Antibody Fv variants against bacterial heat-shock protein Hsp90

The binder covers a mostly helical surface of bacterial heat-shock protein Hsp90, where acidic side chains lie beside nonpolar patches and a few loop residues.

Target sequence: MKEITQIVQEMISAHSCYQGLKDAGQAYLDSIGTDMEKQAAKKLIEVTEDSVQSIDEVLEFFQSERGKQVFGEETAANLTKQAKEVKAKDGKYCFCPACTAGVELLKRKAEIL

Starting Fv sequences: VH: EVQLVQSGAEVKKPGSSVKVSCKASGNTFRFRKYSWVRQAPGQGLEWMGVINPYRGTTNYAQKFQGRVTITADESTSTAYMELSSLRSEDTAVYYCAREKKSFYGISFDYWGQGTLVTVSS VL: NFMLTQPHSVSESPGKTVTISCTRSSGSIGSSSVQWYQQRPGSAPTTVIYEDSPRFSGVPDRFSGSIDSSSNSASLTISGLKTEDEADYYCQSYDNSLGTWVFGGGTKLTVL

Predicted structure:
């Protein structure tokens, strides 16, 4: 089982990770062992909840004109297929590395709150 | 549900300064960016500048460079916009707005209710 | 830096469809996402469309956003017009080179 600090590090190191989430994760890591740790953890969990994307959001993006421009039509179609497969298996969240780590952190949030 | 609550309307004389506040609910203030946008009577929306409270960094529209100062107080979850050397054309409603960023783009998700600043002699 | 140009006003009858354009003056419309905001008289703006096409929470599906690279523009389309849709509409995009936000001039929608 990974340490919480390792999960946070993986989340904020992901290329796709939103800068506000990177900052919240780094502030939490810097707070460990101080009297600010619990407060930083609470803020990190709220920013993480606000930042993970649902599978429906990313599916809509991959099908959009911007998604096709960002990835190219063939890649956007492949990502659409992958998102539909995740949704068909009752997956609720984006499958990118940052969201994957973020969801894992949220499942274990009680360990740091 | 984040709320952005702004300070009340102000009447100012030319040459003075005004400082408008924007208080954010919840615990994410430090880790989100906040923009200020103004709207003169009968006119469109005009972006003024932005602050990153965590990093303390700002970026201003060129038109307001040197007259606008945007600050943040993390302890009260409040952003401030101060506009100096006021003139009659600065009469406007001033809005704060929070940036929303997904992996695929950025936008504003929540807006303050607006603060009317009237500059008259 | 660039400008976003919108028609000053558009009008249409209830039940009909209207399209509001937003044309970028320089650089590709595709280099940053386009948002649409609705502002009713005396109220703060509210988000209608973000990131080109997704609707903000609570926005009816008769509102849609799109991008057209050939005309270097974005469009807000409102079908099944209702009288409560009468408002000012603003497009917005981000200037990545300056780190600044740009608003269109706004469009007054009248539902007659």
């Amino acid at each position: 089982m990974k340490e919480i600090t390792q999960i946070v590090q993986e989340m904020i190191s992901a290329h796709s990770c939103y800068q506000g989430l990177k900052d919240a994760g780094q502030a939490y890591l810097d707070s460990i062992g101080t009297d600010m740790e619990k407060q930083a953890a609470k803020k990190l969990i709220e920013v993480t909840e606000d930042s993970v994307q649902s599978i429906d959001e990313v599916l809509e993006f991959f099908q959009s004109e911007r998604g096709k421009q960002v990835f190219g039509e063939e890649t956007a179609a492949n990502l659409t297929k992958q998102a539909k497969e995740v949704k068909a298996k009752d997956g609720k969240y984006c499958f990118c590395p940052a969201c994957t780590a973020g969801v894992e952190l949220l499942k274990r949030k009680a360990e740091i709150l | 549900e984040v709320q952005l609550v702004q300070s009340g309307a102000e009447v100012k004389k030319p040459g003075s300064s005004v400082k408008v506040s924007c208080k954010a609910s919840g615990n994410t203030f430090r880790f989100r960016k906040y923009s200020w946008v103004r709207q003169a009577p009968g006119q469109g929306l005009e972006w003024m500048g932005v602050i990153n409270p965590y990093r303390g960094t700002t970026n201003y529209a060129q038109k307001f460079q040197g007259r606008v100062t945007i600050t943040a107080d993390e302890s009260t979850s409040t952003a401030y916009m101060e506009l100096s050397s006021l003139r009659s054309e600065d009469t406007a409603v001033y809005y704060c707005a929070r940036e929303k960023k997904s992996f695929y783009g950025i936008s504003f998700d929540y807006w303050g209710q607006g603060t009317l600043v009237t500059v008259s002699s | 830096n660039f400008m976003l140009t919108q028609p000053h006003s558009v009008s249409e009858s209830p039940g009909k469809t209207v399209t509001i354009s937003c044309t970028r003056s320089s650089g590709s419309i595709g280099s940053s996402s386009v948002q649409w905001y609705q502002q009713r008289p005396g109220s703060a703006p509210t988000t209608v469309i973000y990131e080109d096409s997704p609707r903000f929470s609570g926005v009816p599906d008769r509102f849609s956003g799109s991008i057209d690279s050939s005309s270097n523009s974005a469009s807000l389309t409102i079908s099944g017009l209702k009288t409560e849709d009468e408002a000012d509409y603003y497009c917005q995009s981000y200037d990545n080179s300056l780190g600044t936000w740009v608003f269109g001039g706004g469009t007054k929608l009248t539902v007659l």

All structures are computed, and the effect of each mutation on binding is likewise calculated, not measured. Numbering is sequential along each chain. Binder residues are marked heavy or light, and unmarked residues belong to the target. Each candidate is made from and compared with the template, the best design so far.

Light G30R/P54Q is a far better predicted binder than the starting design. Light R30 keeps the glycine's backbone hydrogen bond to target R66 and adds hydrogen bonds and packing with Q69. Where the proline only grazes target E60, light Q54 lies against E60 and F61 and bonds to the E57 backbone. Longer polar side chains plausibly help at both sites, though their shares cannot be separated. This candidate becomes the template.

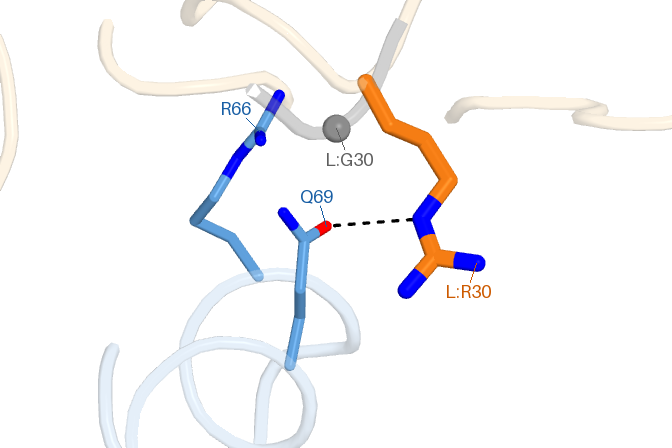
Light G30R beside target R66 and Q69, with the old side chain gray, the new one orange and target residues blue. The close-ups each come from a single predicted structure, whose polar contacts are dashed; the description keeps to bonds found in a majority of the models.

With heavy R32K/K101I, computed binding goes down sharply. In the template, heavy R32 forms a salt bridge with target D50 and a hydrogen bond with S51, while heavy K101 rests on Y18. The candidate cannot be placed reliably on the target, so neither mutation can be singled out.

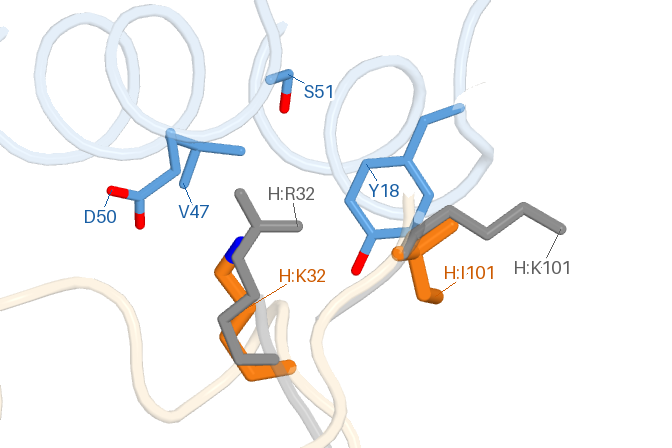
Heavy R32K/K101I with target Y18, V47, D50 and S51.

Heavy F31L/S102I greatly decreases predicted affinity. The heavy F31 ring sits among target G20, D23, A24, A27, K43 and V47, and the heavy S102 backbone bonds to Y18. Leucine may fill the ring's site poorly, but the new complex is uncertain and the isoleucine could also contribute.

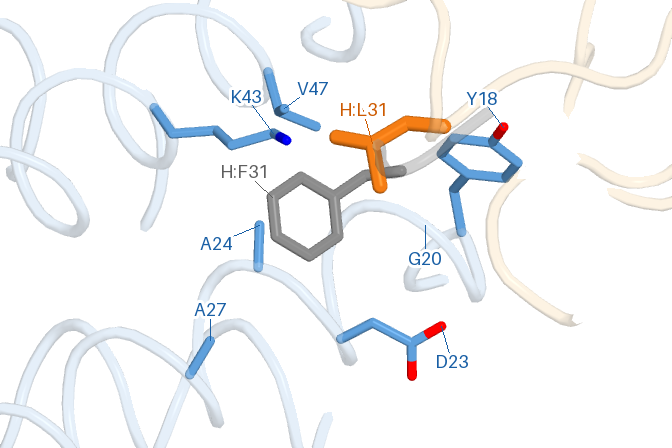
Heavy F31L with target G20, A24, K43 and V47.

Heavy F31Y with light Q54P gives a much poorer predicted binder, with no dependable model of the complex. Tyrosine would bring a hydroxyl into a largely nonpolar site, and proline removes the glutamine that reaches target E57, E60 and F61. Either could be costly.

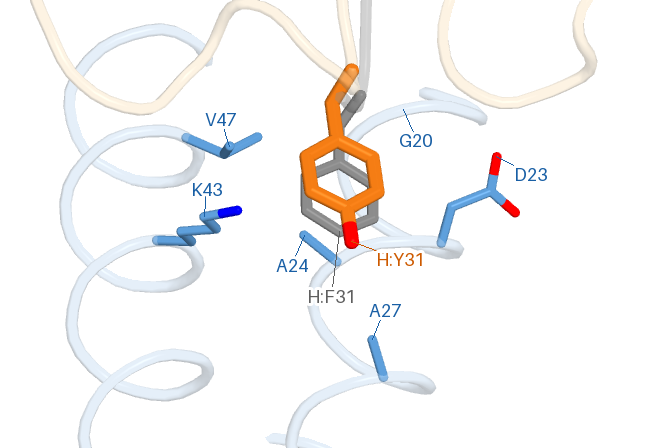
Heavy F31Y with target G20, D23, A24 and V47.

For heavy F103L with light Q54R, predicted affinity decreases. In this template heavy F103 nestles against target Q53, V58, F61, F62 and F71, whereas the leucine meets S16, and heavy Y104 picks up Q53 and V58. Light R54 gains a salt bridge to E57 but lacks the glutamine's backbone bond and F61 contact. The charge pair apparently does not offset these losses.

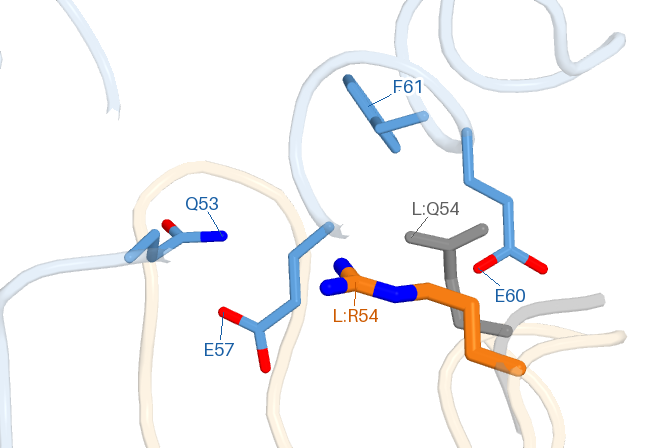
Light Q54R with target E57, E60 and F61.

Heavy F31M alone sends computed binding steeply down. The methionine's contacts cannot be assigned with confidence, but the result isolates this position. A flexible nonpolar chain seems a poor substitute for a flat ring over the small target residues G20, A24 and A27.

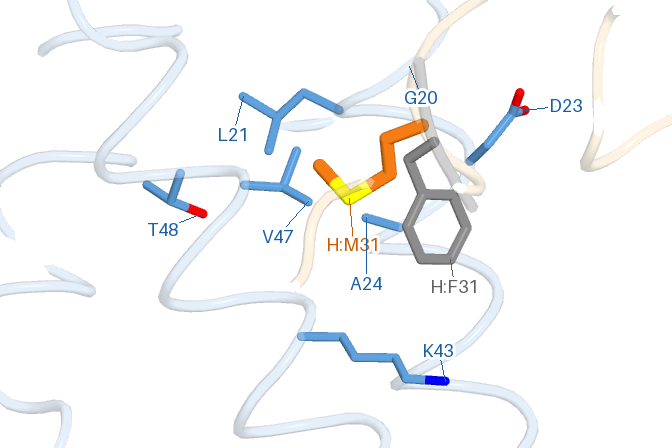
Heavy F31M laid onto the template's pose, near target G20, A24 and V47.

Heavy Y104M is a better predicted binder. The tyrosine touches target F61 and V70, while the methionine lies against E57 and F61. A slimmer, flexible side chain may settle more easily along this helix. The mutation is carried forward in the template.

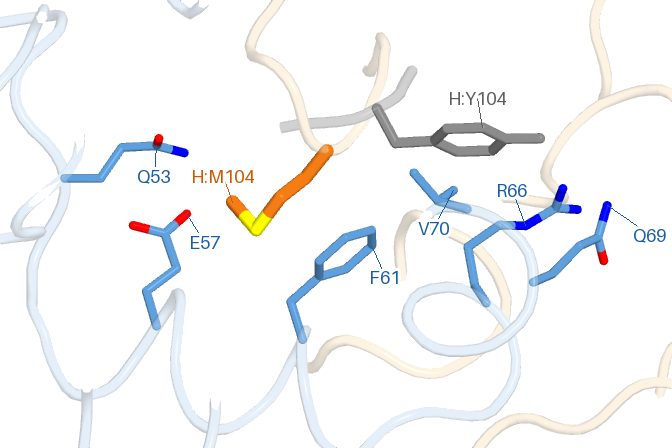
Heavy Y104M with target E57, F61 and V70.

Predicted affinity decreases greatly with heavy R32Y. The arginine pairs with target D50, hydrogen-bonds to Y18 and S51, and leans on Y18. Tyrosine cannot supply the positive charge, a likely reason for the loss, although its own placement is unresolved.

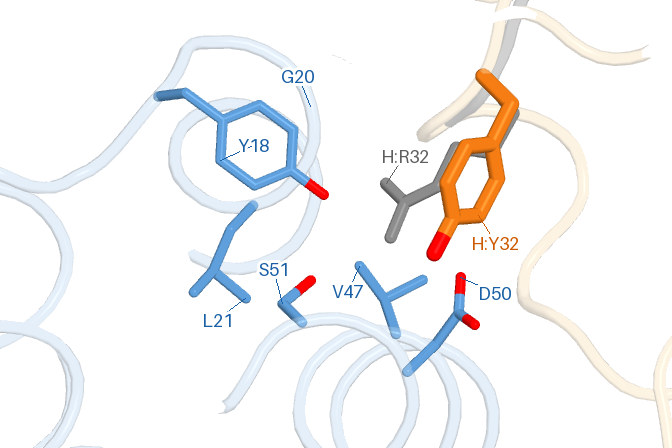
Heavy R32Y laid onto the template's pose, near target Y18, D50 and S51.

Combining heavy N27K with light E51D yields a far poorer predicted binder. Heavy N27 bonds to target E46 through both backbone and side chain, and light E51 touches F61. Lysine might disturb that geometry despite its complementary charge, and aspartate might fall short of F61, but no reliable structure distinguishes these possibilities.

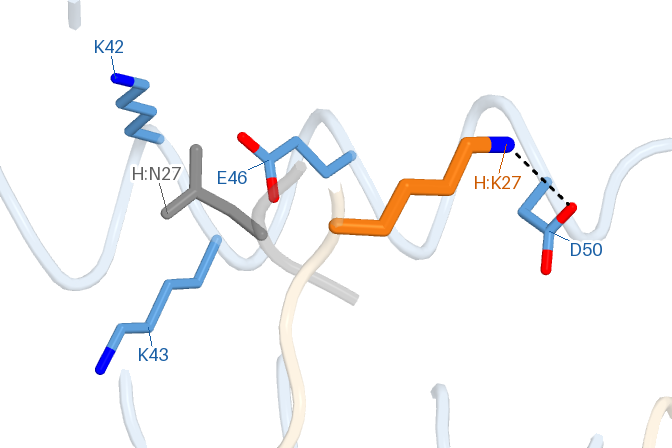
Heavy N27K with target K42, K43 and E46.

Computed binding goes down with light R30L/R55N. The leucine lies against target E65, R66 and Q69 but gives up the hydrogen bonds to R66 and Q69. Light N55 loses the arginine's salt bridge to E60. Nearby hydrogen bonds are both gained and lost, and the added packing seems insufficient to replace the arginines' polar contacts.

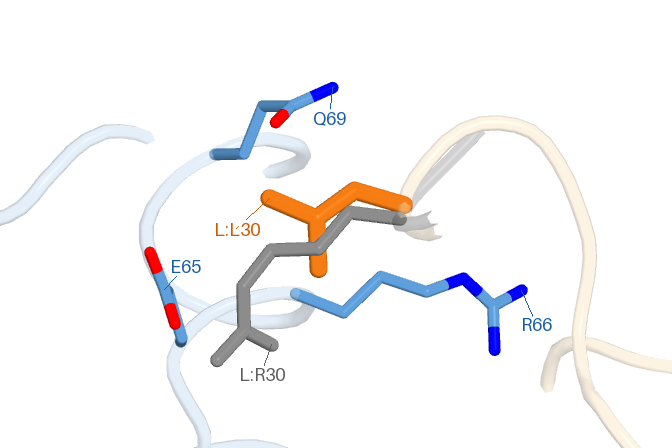
Light R30L near target E65, R66 and Q69, with the template laid onto the candidate's pose.

Heavy K100W/K101L is a much poorer predicted binder. In the template, heavy K100 bonds to the backbone of target D50 and heavy K101 lies on Y18. The candidate's binding mode is uncertain, but exchanging lysines for bulky nonpolar groups probably suits this acidic region badly.

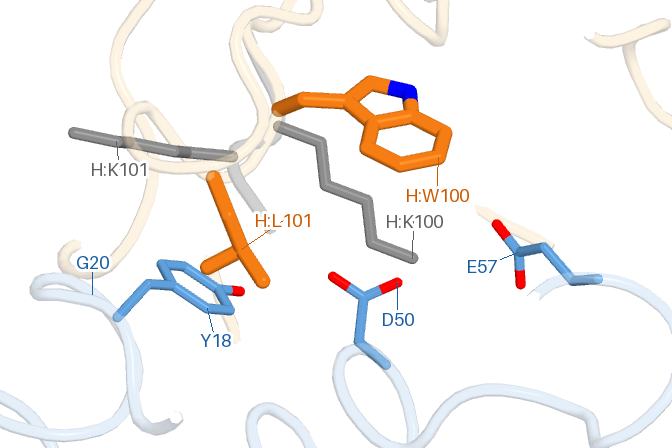
Heavy K100W/K101L laid onto the template's pose, near target Y18 and D50.

Heavy S102T decreases predicted affinity. The serine hydrogen-bonds to target Q53 in this template, whereas threonine only brushes Q53 and E57. Heavy M104 also loses its contact with E57, and light E51 comes close to that like-charged residue. The added methyl group may nudge the loop out of position.

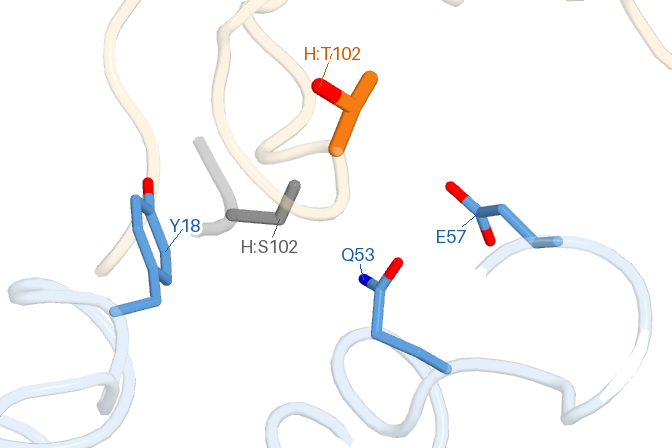
Heavy S102T with target Y18, Q53 and E57.

With heavy F31M/K101A, computed binding goes far down and no trustworthy complex emerges. The pair removes both the ring beside target A24 and the lysine on Y18. Since heavy F31M is already damaging alone, this says little about the alanine.

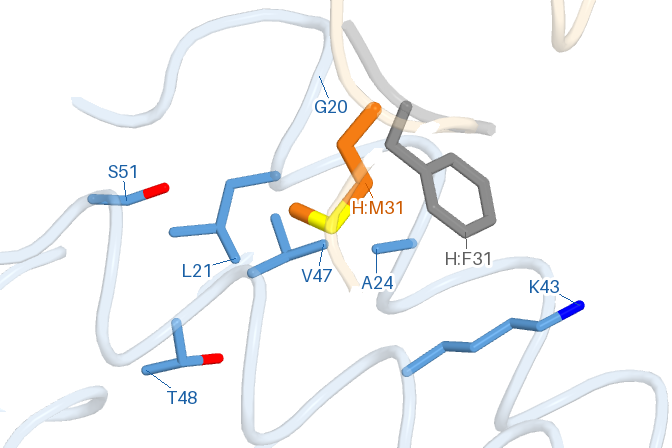
Heavy F31M laid onto the template's pose, near target L21, A24 and V47.

Heavy D32 in place of arginine, the mutation R32D, greatly decreases predicted affinity. It would put a negative charge beside target D50, the arginine's salt-bridge partner, though the resulting structure is unsettled. Together with the tyrosine and lysine candidates, this suggests that the site favors arginine's combination of charge, reach and hydrogen bonding.

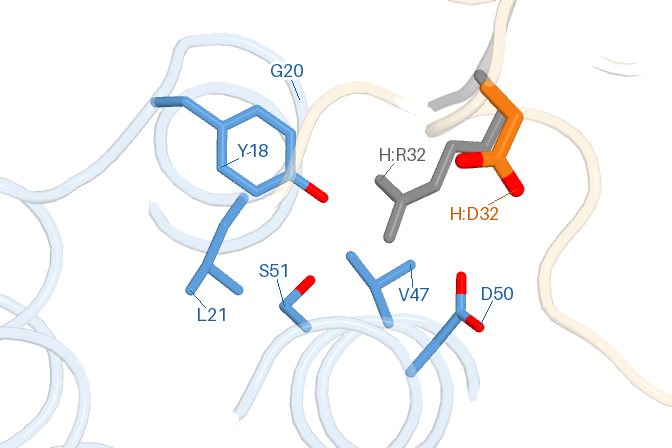
Heavy R32D laid onto the template's pose, near target Y18, D50 and S51.

Heavy R30S with light W101Y is a far better predicted binder. Direct contacts do not explain this: heavy R30 only skims target A27, the serine only skims K43, and neither aromatic residue at light 101 engages the target steadily. Elsewhere, heavy Y54 gains contact with A27, heavy M104 moves from E57 and F61 to R66 and V70, and heavy F103 leaves F62. The effect may be indirect, and both mutations enter the template.

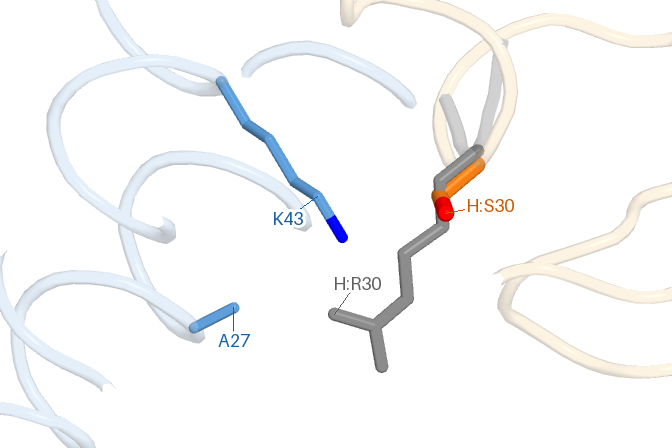
Heavy R30S with target A27 and K43.

On this template, heavy F31M sends computed binding sharply down, again without a credible placement. The phenylalanine occupies the same site as before and also bonds to target Y18 through its backbone. The preference for the ring thus appears to persist across backgrounds.

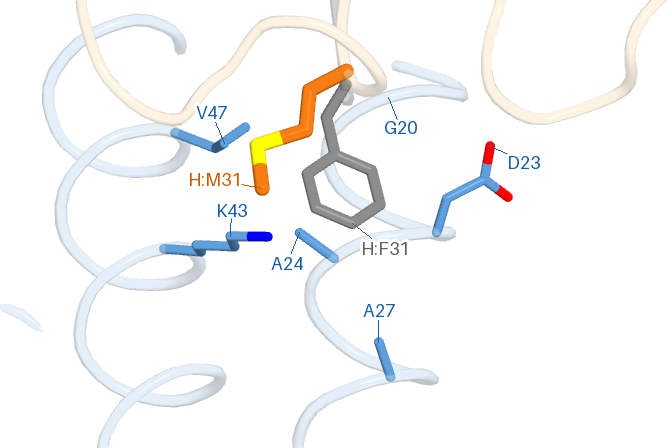
Heavy F31M with target G20, A24, A27 and V47.

Light S33D/Q54G is a poorer predicted binder. The aspartate turns a glancing contact with target R66 into a salt bridge, but glycine loses the bond to the E57 backbone and most contact with E60. Light Y50 also loses its hydrogen bond to E57. These losses plausibly outweigh the new charge pair, and the template is retained.

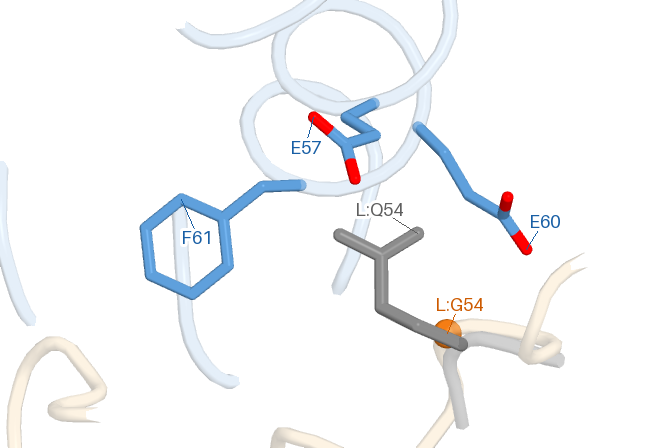
Light Q54G with target E57, E60 and F61.

The best design overall carries heavy R30S/Y104M and light G30R/P54Q/W101Y. It is a far better predicted binder than the start, and its interface is modelled with confidence.

Its sequences: VH: EVQLVQSGAEVKKPGSSVKVSCKASGNTFSFRKYSWVRQAPGQGLEWMGVINPYRGTTNYAQKFQGRVTITADESTSTAYMELSSLRSEDTAVYYCAREKKSFMGISFDYWGQGTLVTVSS VL: NFMLTQPHSVSESPGKTVTISCTRSSGSIRSSSVQWYQQRPGSAPTTVIYEDSQRFSGVPDRFSGSIDSSSNSASLTISGLKTEDEADYYCQSYDNSLGTYVFGGGTKLTVL

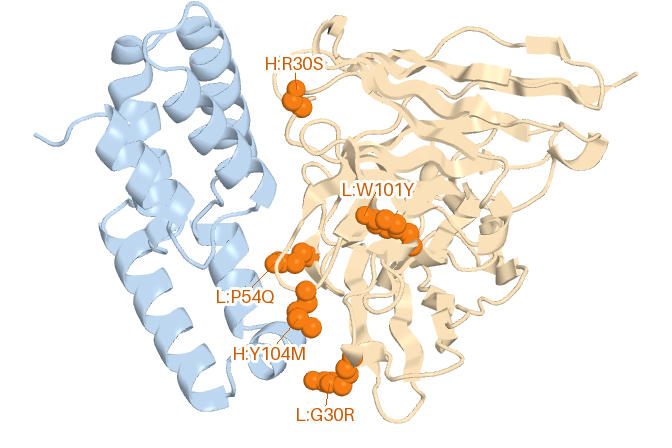
The whole final complex, with the target pale blue, the binder pale orange and side chains that differ from the start as orange spheres.

The predictions most clearly favor phenylalanine at heavy 31, over target G20, A24 and V47, and arginine at heavy 32, against D50 and S51. Around them, the favored design keeps heavy N27 bonded to E46, heavy R55 and R98 paired with target D23 and D50, and lysines at heavy 100 and 101, although none of these is tested alone. Serine is preferred to threonine at heavy 102 and methionine to tyrosine at heavy 104, with heavy F103 retained against target F61.

On the light chain, the predictions favor long hydrogen-bonding side chains: arginine at light 30 for target Q69 and glutamine at light 54 for the E57 backbone. Evidence for these comes from paired mutations, as it does for heavy S30 and light Y101. The changes to avoid are replacing heavy F31 or heavy R32, making the interface's basic residues nonpolar, and adding a salt bridge at the expense of existing packing and hydrogen bonds.